Target, a Toprim domain-containing protein from a Candidatus Aenigmatarchaeota archaeon: MDKEMEAFLELKNLVEKMNVEISCVLVEGRKDKEALQKIGYKGKIVYANELRKAKGKIVILTDFDEEGKEIAKRIIRILGERNVDMFFRNEIGKILKSIGRNDIQAISNLCKKYEKFL

Starting nanobody: QVQLQESGGGLVQAGGSLRLSCAASGGIEGFIFVAWFRQAPGKAREFAAGINLVYLSTDYEDSVKGRFTISRDNAKNTMYLQMNSLKPEDTAVYYCAALSADSSTSDDWKKNMDYWGKGTQVTVSS

Predicted starting complex, target first:
């Protein structure tokens, strides 16, 4: 099984756990929201600039480059560590890194490549 | 309880400069947006400058663009408004305002901030 297909299947399984375990996902933009919906996330998605709409246990899915990591740190300071789940963010980051990516857009690319398995 | 305190206002000649400061009790880390508003005599309070604390992006009213600069002091959790090339039309009470992450206020943040300072007078003489 190639690395990209393995990453795609791991992301699908992880997102199904997110559908059960978390209250909302924070994203930077519309394309990030669409990528999460395409891979099967069915819960609430809130834009980071509308942070007040995020309630409950929150997963932050800004990109994993330096800028995206700094945005995530600021969000954690604003929301408080108790309200943020880092497990899913960290696991998604590891999966994307395994295929040389650090951006949420990679999820959309994997969905296009493996559309038949959605 | 959050309290905002402005300082740095005063009387200045046209063409001059002033620097306003806004300190928040407990720091600014719990806010998603901080802004300066101003109210000239007999007019409605209006947005002048703001900074989004998630993205660190800034926004300015057209009449102050290029003359005013909003910034923050990372070490002290203080926000500043540097006002250059001041005009008599800039005469107003200037208010610091903040929007909290846990607020139930409407999404029209330029009109509906959660916390307001008492204001500081800026008077620009010709």
């Amino acid at each position: 099984m190639d690395k990209e297909m393995e990453a795609f299947l791991e992301l699908k399984n992880l997102v199904e756990k997110m559908n059960v375990e978390i209250s909302c996902v924070l994203v930077e933009g519309r394309k990030d929201k669409e990528a999460l919906q395409k891979i099967g996330y069915k819960g609430k998605i809130v834009y980071a600039n509308e942070l007040r709409k995020a309630k409950g246990k929150i997963v932050i899915l800004t990109d994993f480059d330096e800028e995206g990591k700094e945005i995530a740190k600021r969000i954690i300071r604003i929301l408080g560590e108790r309200n943020v789940d880092m497990f899913f963010r960290n696991e998604i980051g590891k999966i994307l890194k395994s295929i040389g990516r650090n951006d949420i857009q990679a999820i959309s690319n994997l969905c296009k490549k493996y559309e038949k398995f959605l | 309880q959050v309290q905002l305190q402005e300082s740095g206002g005063g009387l200045v000649q046209a063409g001059g400069s002033l620097r306003l400061s806004c300190a928040a009790s407990g720091g600014i880390e719990g806010f998603i947006f901080v802004a300066w508003f101003r109210q000239a005599p007999g007019k409605a309070r209006e947005f002048a400058a703001g900074i989004n604390l998630v993205y660190l992006s800034t926004d300015y009213e057209d009449s102050v663009k290029g003359r005013f600069t909003i910034s923050r002091d990372n070490a002290k959790n203080t926000m500043y408004l540097q006002m250059n090339s001041l005009k008599p039309e800039d005469t107003a009470v200037y208010y610091c305002a903040a929007l909290s992450a846990d607020s139930s206020t409407s999404d029209d943040w330029k009109k509906n901030m959660d916390y307001w300072g008492k204001g500081t007078q800026v008077t620009v003489s010709s």

The site lay mainly on helical target residues: L51 and R52, and a stretch from I71 to L79. From the nanobody's CDR1, I32 rested against target L51, R52 and I78. In CDR2, V54, Y55 and L56 met target I75, I71 and R74, respectively, while CDR3 gathered around target R52. Numbering is sequential along each chain.

All structures and binding effects described here were computed, not measured. Each mutant was made from the template, the best design up to that point, and compared with it.

## Mutant 1: I32->T

I32->T left predicted affinity about the same. The smaller, more polar threonine still touched target L51 but no longer reached R52 or I78. The nanobody's V54 picked up L51, perhaps compensating. The starting design remained the template.

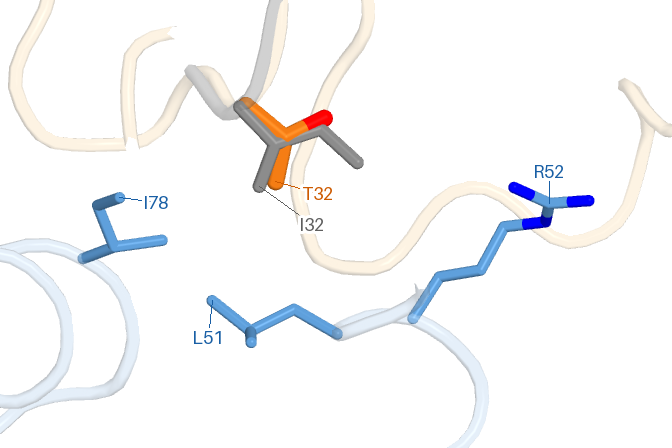
I32->T beside target L51, R52 and I78, with the old side chain gray, the new one orange and target residues blue. Dashes in these pictures mark polar contacts in a single prediction; only those that persist from model to model count as bonds in the text.

## Mutant 2: T105->A

T105->A, in CDR3, made no clear difference to predicted binding and was not kept. The hydrogen bond to target R52 involved the backbone and survived with alanine, suggesting that the threonine side chain was dispensable.

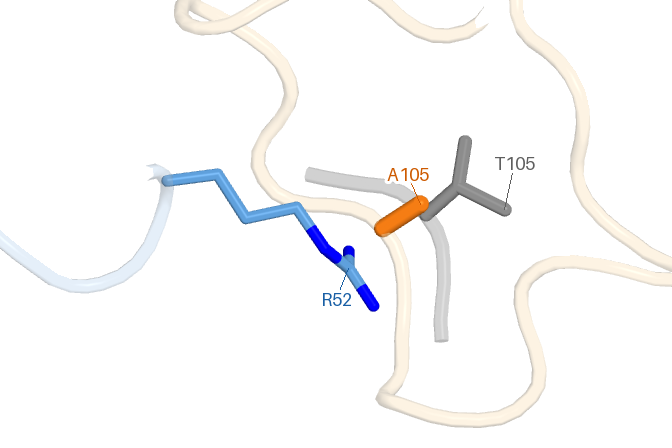
T105->A beside target R52.

## Mutant 3: S103->G

S103->G was predicted to bind better and became the template. Serine had only grazed target R52, whereas glycine formed a backbone hydrogen bond to it. So did the nanobody's S100 and S104, although T105 lost its own. Glycine permits unusual backbone angles, which may have let CDR3 settle around the arginine.

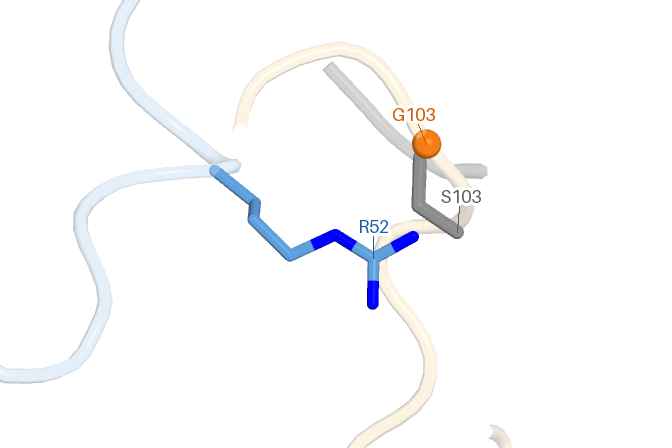
S103->G beside target R52.

## Mutant 4: L56->T + L99->E

With L56->T + L99->E, predicted affinity fell, and neither was kept. T56 still touched target R74, and E99 added a salt bridge to target R52. Each substitution replaced a leucine lying against an arginine, so lost nonpolar surface may have outweighed the charge pairing, though their separate effects were unknown.

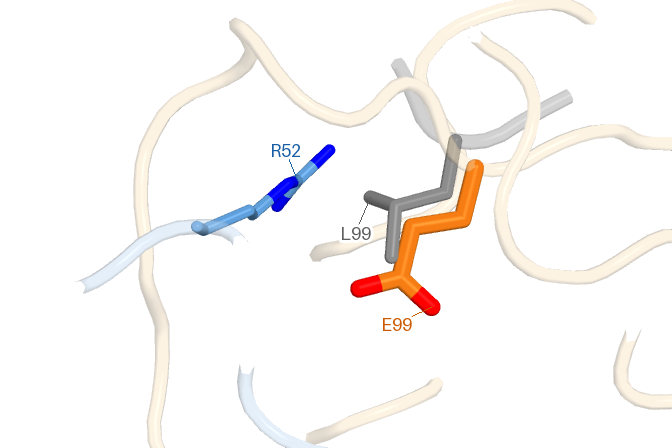
L99->E beside target R52.

## Mutant 5: L99->V + S104->F

L99->V + S104->F gave a predicted loss and was discarded. In CDR3, V99 stayed against target R52, and F104 retained the backbone hydrogen bond to it. The contacts did not explain the decline.

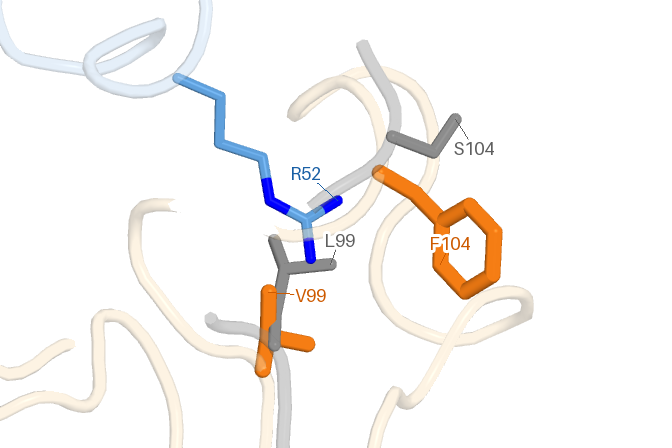
L99->V + S104->F beside target R52.

## Mutant 6: A101->V

A101->V produced a predicted gain and joined G103 in the template. This CDR3 alanine had sat at the edge of contact with target R52, K55, I78 and L79. Valine reached far enough to press against I78, probably burying more hydrophobic surface.

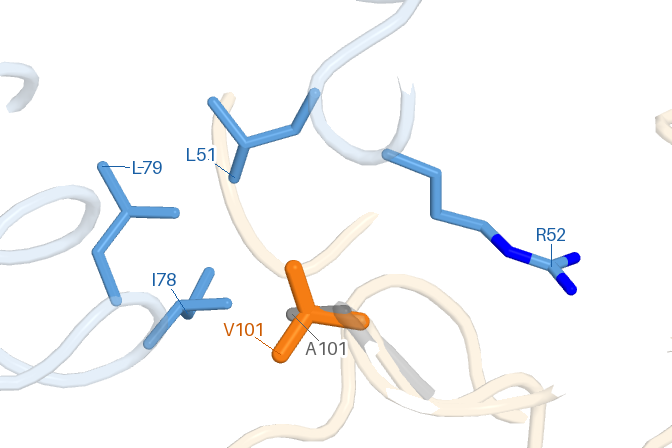
A101->V among target L51, R52, I78 and L79.

## Mutant 7: T105->G

Predicted affinity held steady with T105->G, so the template kept threonine. Both residues merely brushed target R52, leaving little to lose by removing the side chain.

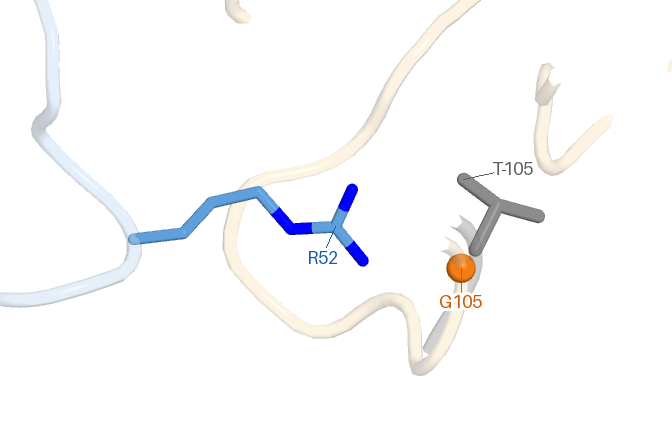
T105->G beside target R52.

## Mutant 8: D114->A

D114->A was predicted to bind worse and was dropped. The CDR3 aspartate had been in marginal contact with target R52, while alanine made no lasting contact. The nanobody's S100 also lost its backbone hydrogen bond to R52, though S106 gained one. The negative charge may have helped position the arginine.

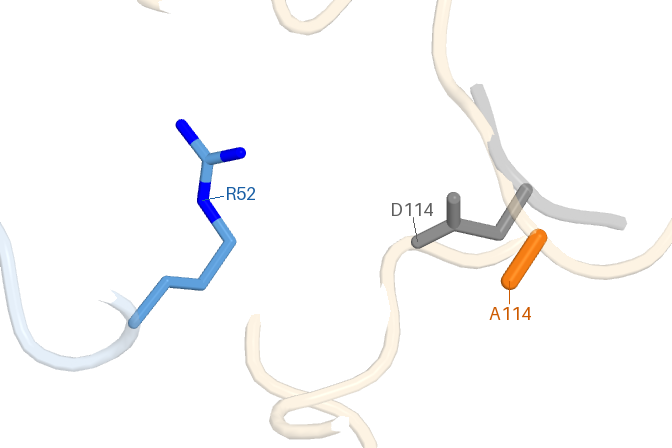
D114->A near target R52.

## Mutant 9: V54->D + D114->L

V54->D + D114->L caused a large predicted loss and was not adopted. No reliable binding pose emerged. Aspartate would put a charge where valine had met hydrophobic target I75, and leucine removed the acid near target R52. Either could have contributed.

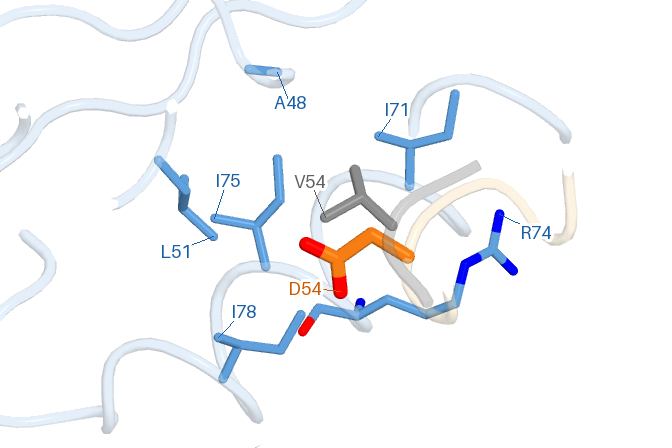
V54->D, laid onto the earlier design's pose, among target A48, L51, I71, R74, I75 and I78.

## Mutant 10: S100->R + G103->L

Predicted affinity fell steeply with S100->R + G103->L, leaving the template unchanged. The mutant could not be placed confidently, so any explanation is tentative. Arginine might repel target R52, to which S100 had been hydrogen bonded, and leucine would sacrifice glycine's flexibility.

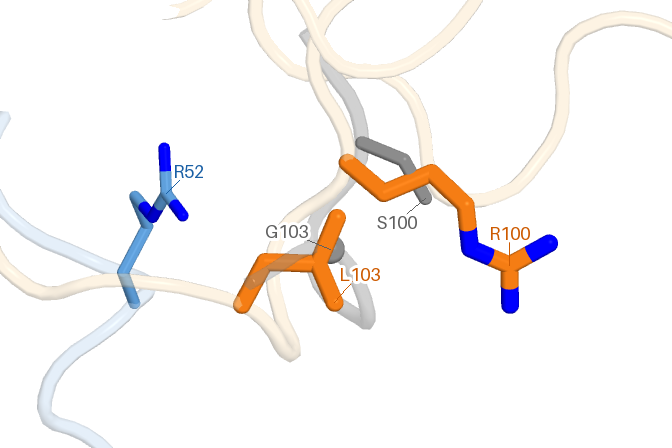
S100->R + G103->L near target R52.

## Mutant 11: T105->W + D114->W

T105->W + D114->W was predicted to bind far worse and was set aside. Both original residues had lightly touched target R52, and the mutant yielded no dependable pose. The bulky rings may have crowded CDR3, and the charge at 114 was also gone.

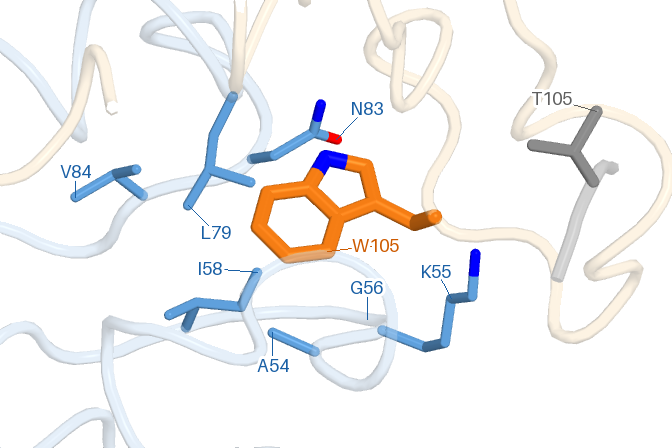
T105->W, laid onto the earlier design's pose, near target residues including A54, K55, I58 and L79.

## Mutant 12: D114->N

D114->N lowered predicted affinity, so aspartate stayed. Asparagine is similar in shape but neutral. Like alanine, it lost touch with target R52, and the nanobody's S100 again gave up its hydrogen bond. Together, these mutants pointed to charge rather than size as the useful property.

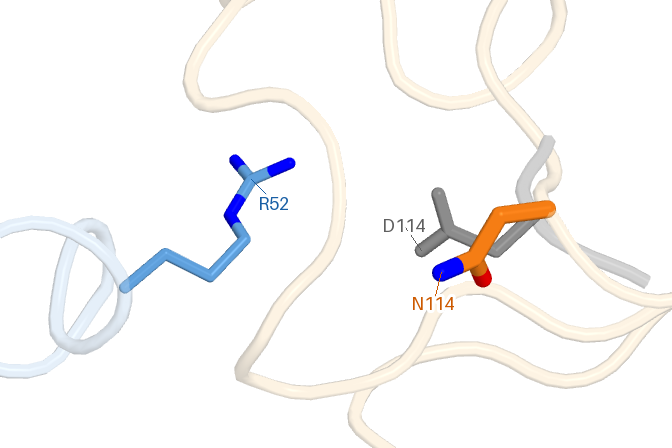
D114->N near target R52.

## Mutant 13: G30->F

G30->F brought neither a predicted gain nor a loss and was not retained. The CDR1 glycine had skirted target R77 and I78, and phenylalanine lay against R77. That contact may have been too peripheral to matter.

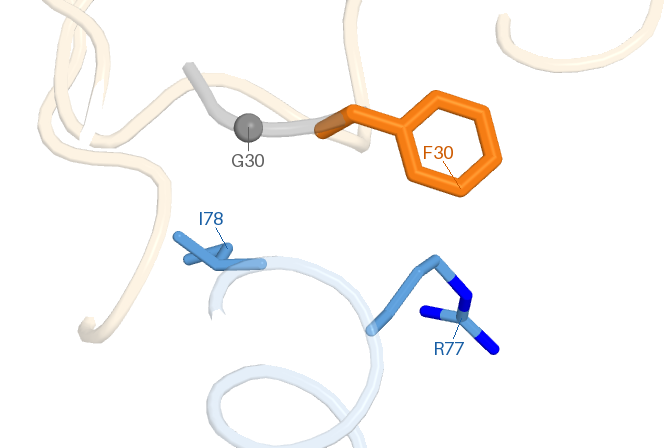
G30->F beside target R77 and I78.

## Mutant 14: W109->Y

With W109->Y, predicted binding was essentially unchanged, and the template stood. Neither aromatic residue at this CDR3 position made sustained contact with the target. The nanobody's V101 gained contact with target L51, without evident benefit.

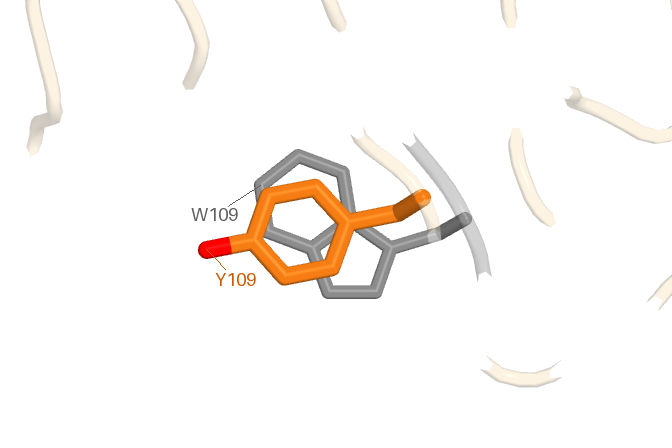
W109->Y, with no target residue close enough to be drawn.

## Mutant 15: T105->D

T105->D was predicted to bind about as well as the template and was not carried forward. Aspartate, like threonine, only skimmed target R52 and formed no salt bridge. An opposite charge nearby was apparently not enough.

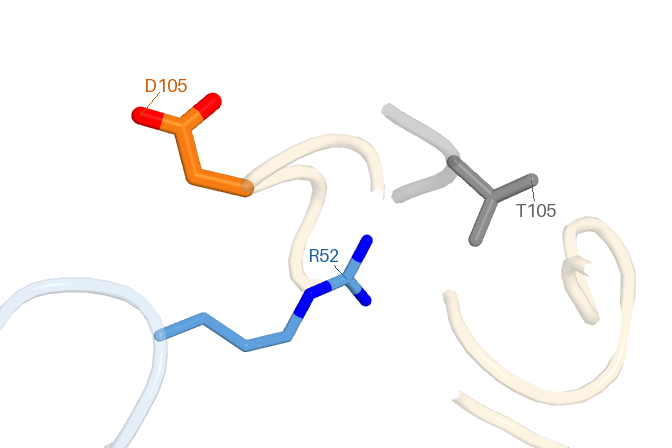
T105->D near target R52, with the old binder laid onto the new pose.

## Mutant 16: E29->D

E29->D had little effect on predicted affinity, and glutamate remained. The shorter CDR1 acid kept a faint contact with target R77 and also brushed I78. Neither version formed a salt bridge, which may explain the indifference.

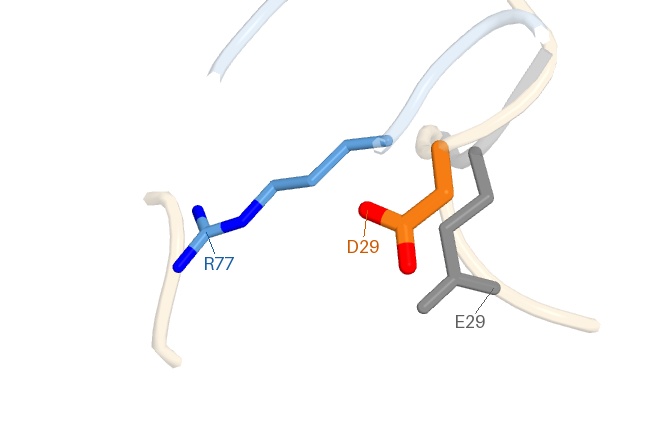
E29->D beside target R77.

## Mutant 17: V54->F + D107->Q

V54->F + D107->Q led to a large predicted loss and was rejected. F54 kept the backbone hydrogen bond to target R74 and spread across target A48, L51, I75 and I78, while the nanobody's Y55 lost target A48 and N49. Q107 grazed target E50, where aspartate had grazed K53. The ring may have been too large despite its added contacts, but the two effects could not be separated.

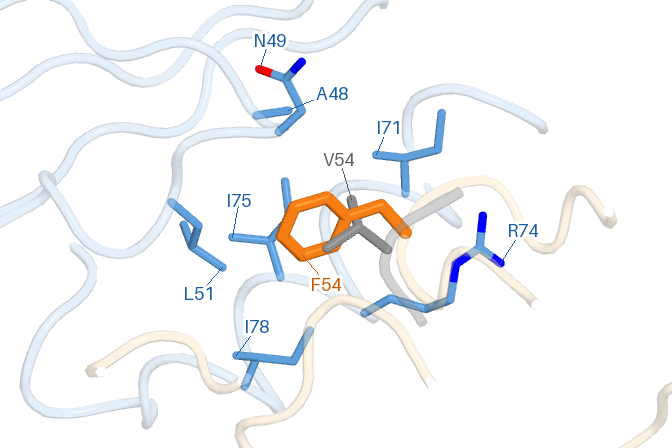
V54->F among target A48, N49, L51, I71, R74, I75 and I78.

## Mutant 18: V101->I + T105->G

Predicted affinity rose with V101->I + T105->G, and both entered the template. Isoleucine kept valine's contact with target I78 and extended to L51, R52 and L79, while G105 remained marginal. The nanobody's Y55 lost target A48 and N49 here too, so those contacts seemed dispensable. Because T105->G alone had been neutral on the same template, the gain probably came from isoleucine filling the hydrophobic patch more fully.

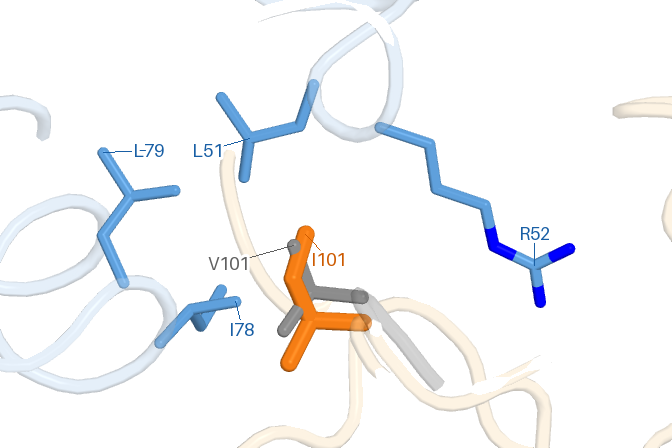
V101->I among target L51, R52, I78 and L79.

## The design and its site

The best design carried A101->I + S103->G + T105->G and was predicted to bind far better than the starting nanobody, with a confidently modelled interface.

Final nanobody: QVQLQESGGGLVQAGGSLRLSCAASGGIEGFIFVAWFRQAPGKAREFAAGINLVYLSTDYEDSVKGRFTISRDNAKNTMYLQMNSLKPEDTAVYYCAALSIDGSGSDDWKKNMDYWGKGTQVTVSS

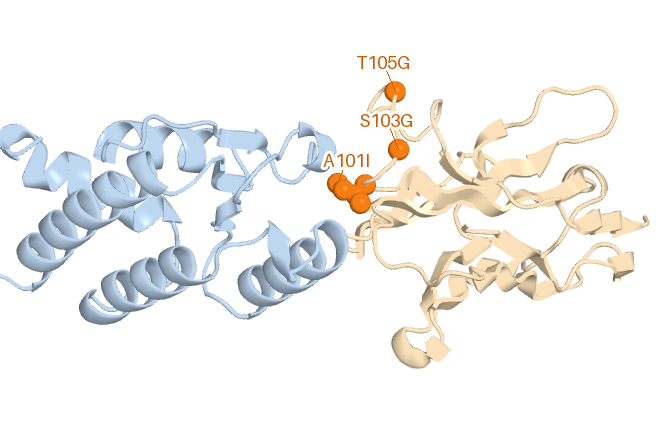
The whole final complex, with the target pale blue, the nanobody pale orange and side chains that differ from the start shown as orange spheres.

The predictions favored a branched hydrophobic side chain at nanobody position 101, facing target L51, I78 and L79: valine improved on alanine, and isoleucine appeared better still. Around target R52, they favored flexible glycine at 103 and an acid at 114, which formed a salt bridge in the final model. L99 lay against that arginine, and S100 made a backbone hydrogen bond to it.

In CDR2, V54, Y55 and L56 covered target I75, I71 and R74. Keeping compact, nonpolar V54 and the leucines at 56 and 99 looked safest, although these were only changed in pairs. Position 105 accepted several small residues, and the single substitutions in CDR1 and at 109 mattered little.

The predictions argued against neutralizing D114 and, less conclusively, against charge or bulk at 54 and large side chains at 100, 103 and 105. Extra contacts alone did not guarantee a predicted gain. The favored combination was a hydrophobic fit beside target I78, with a pliable loop and a negative charge around target R52.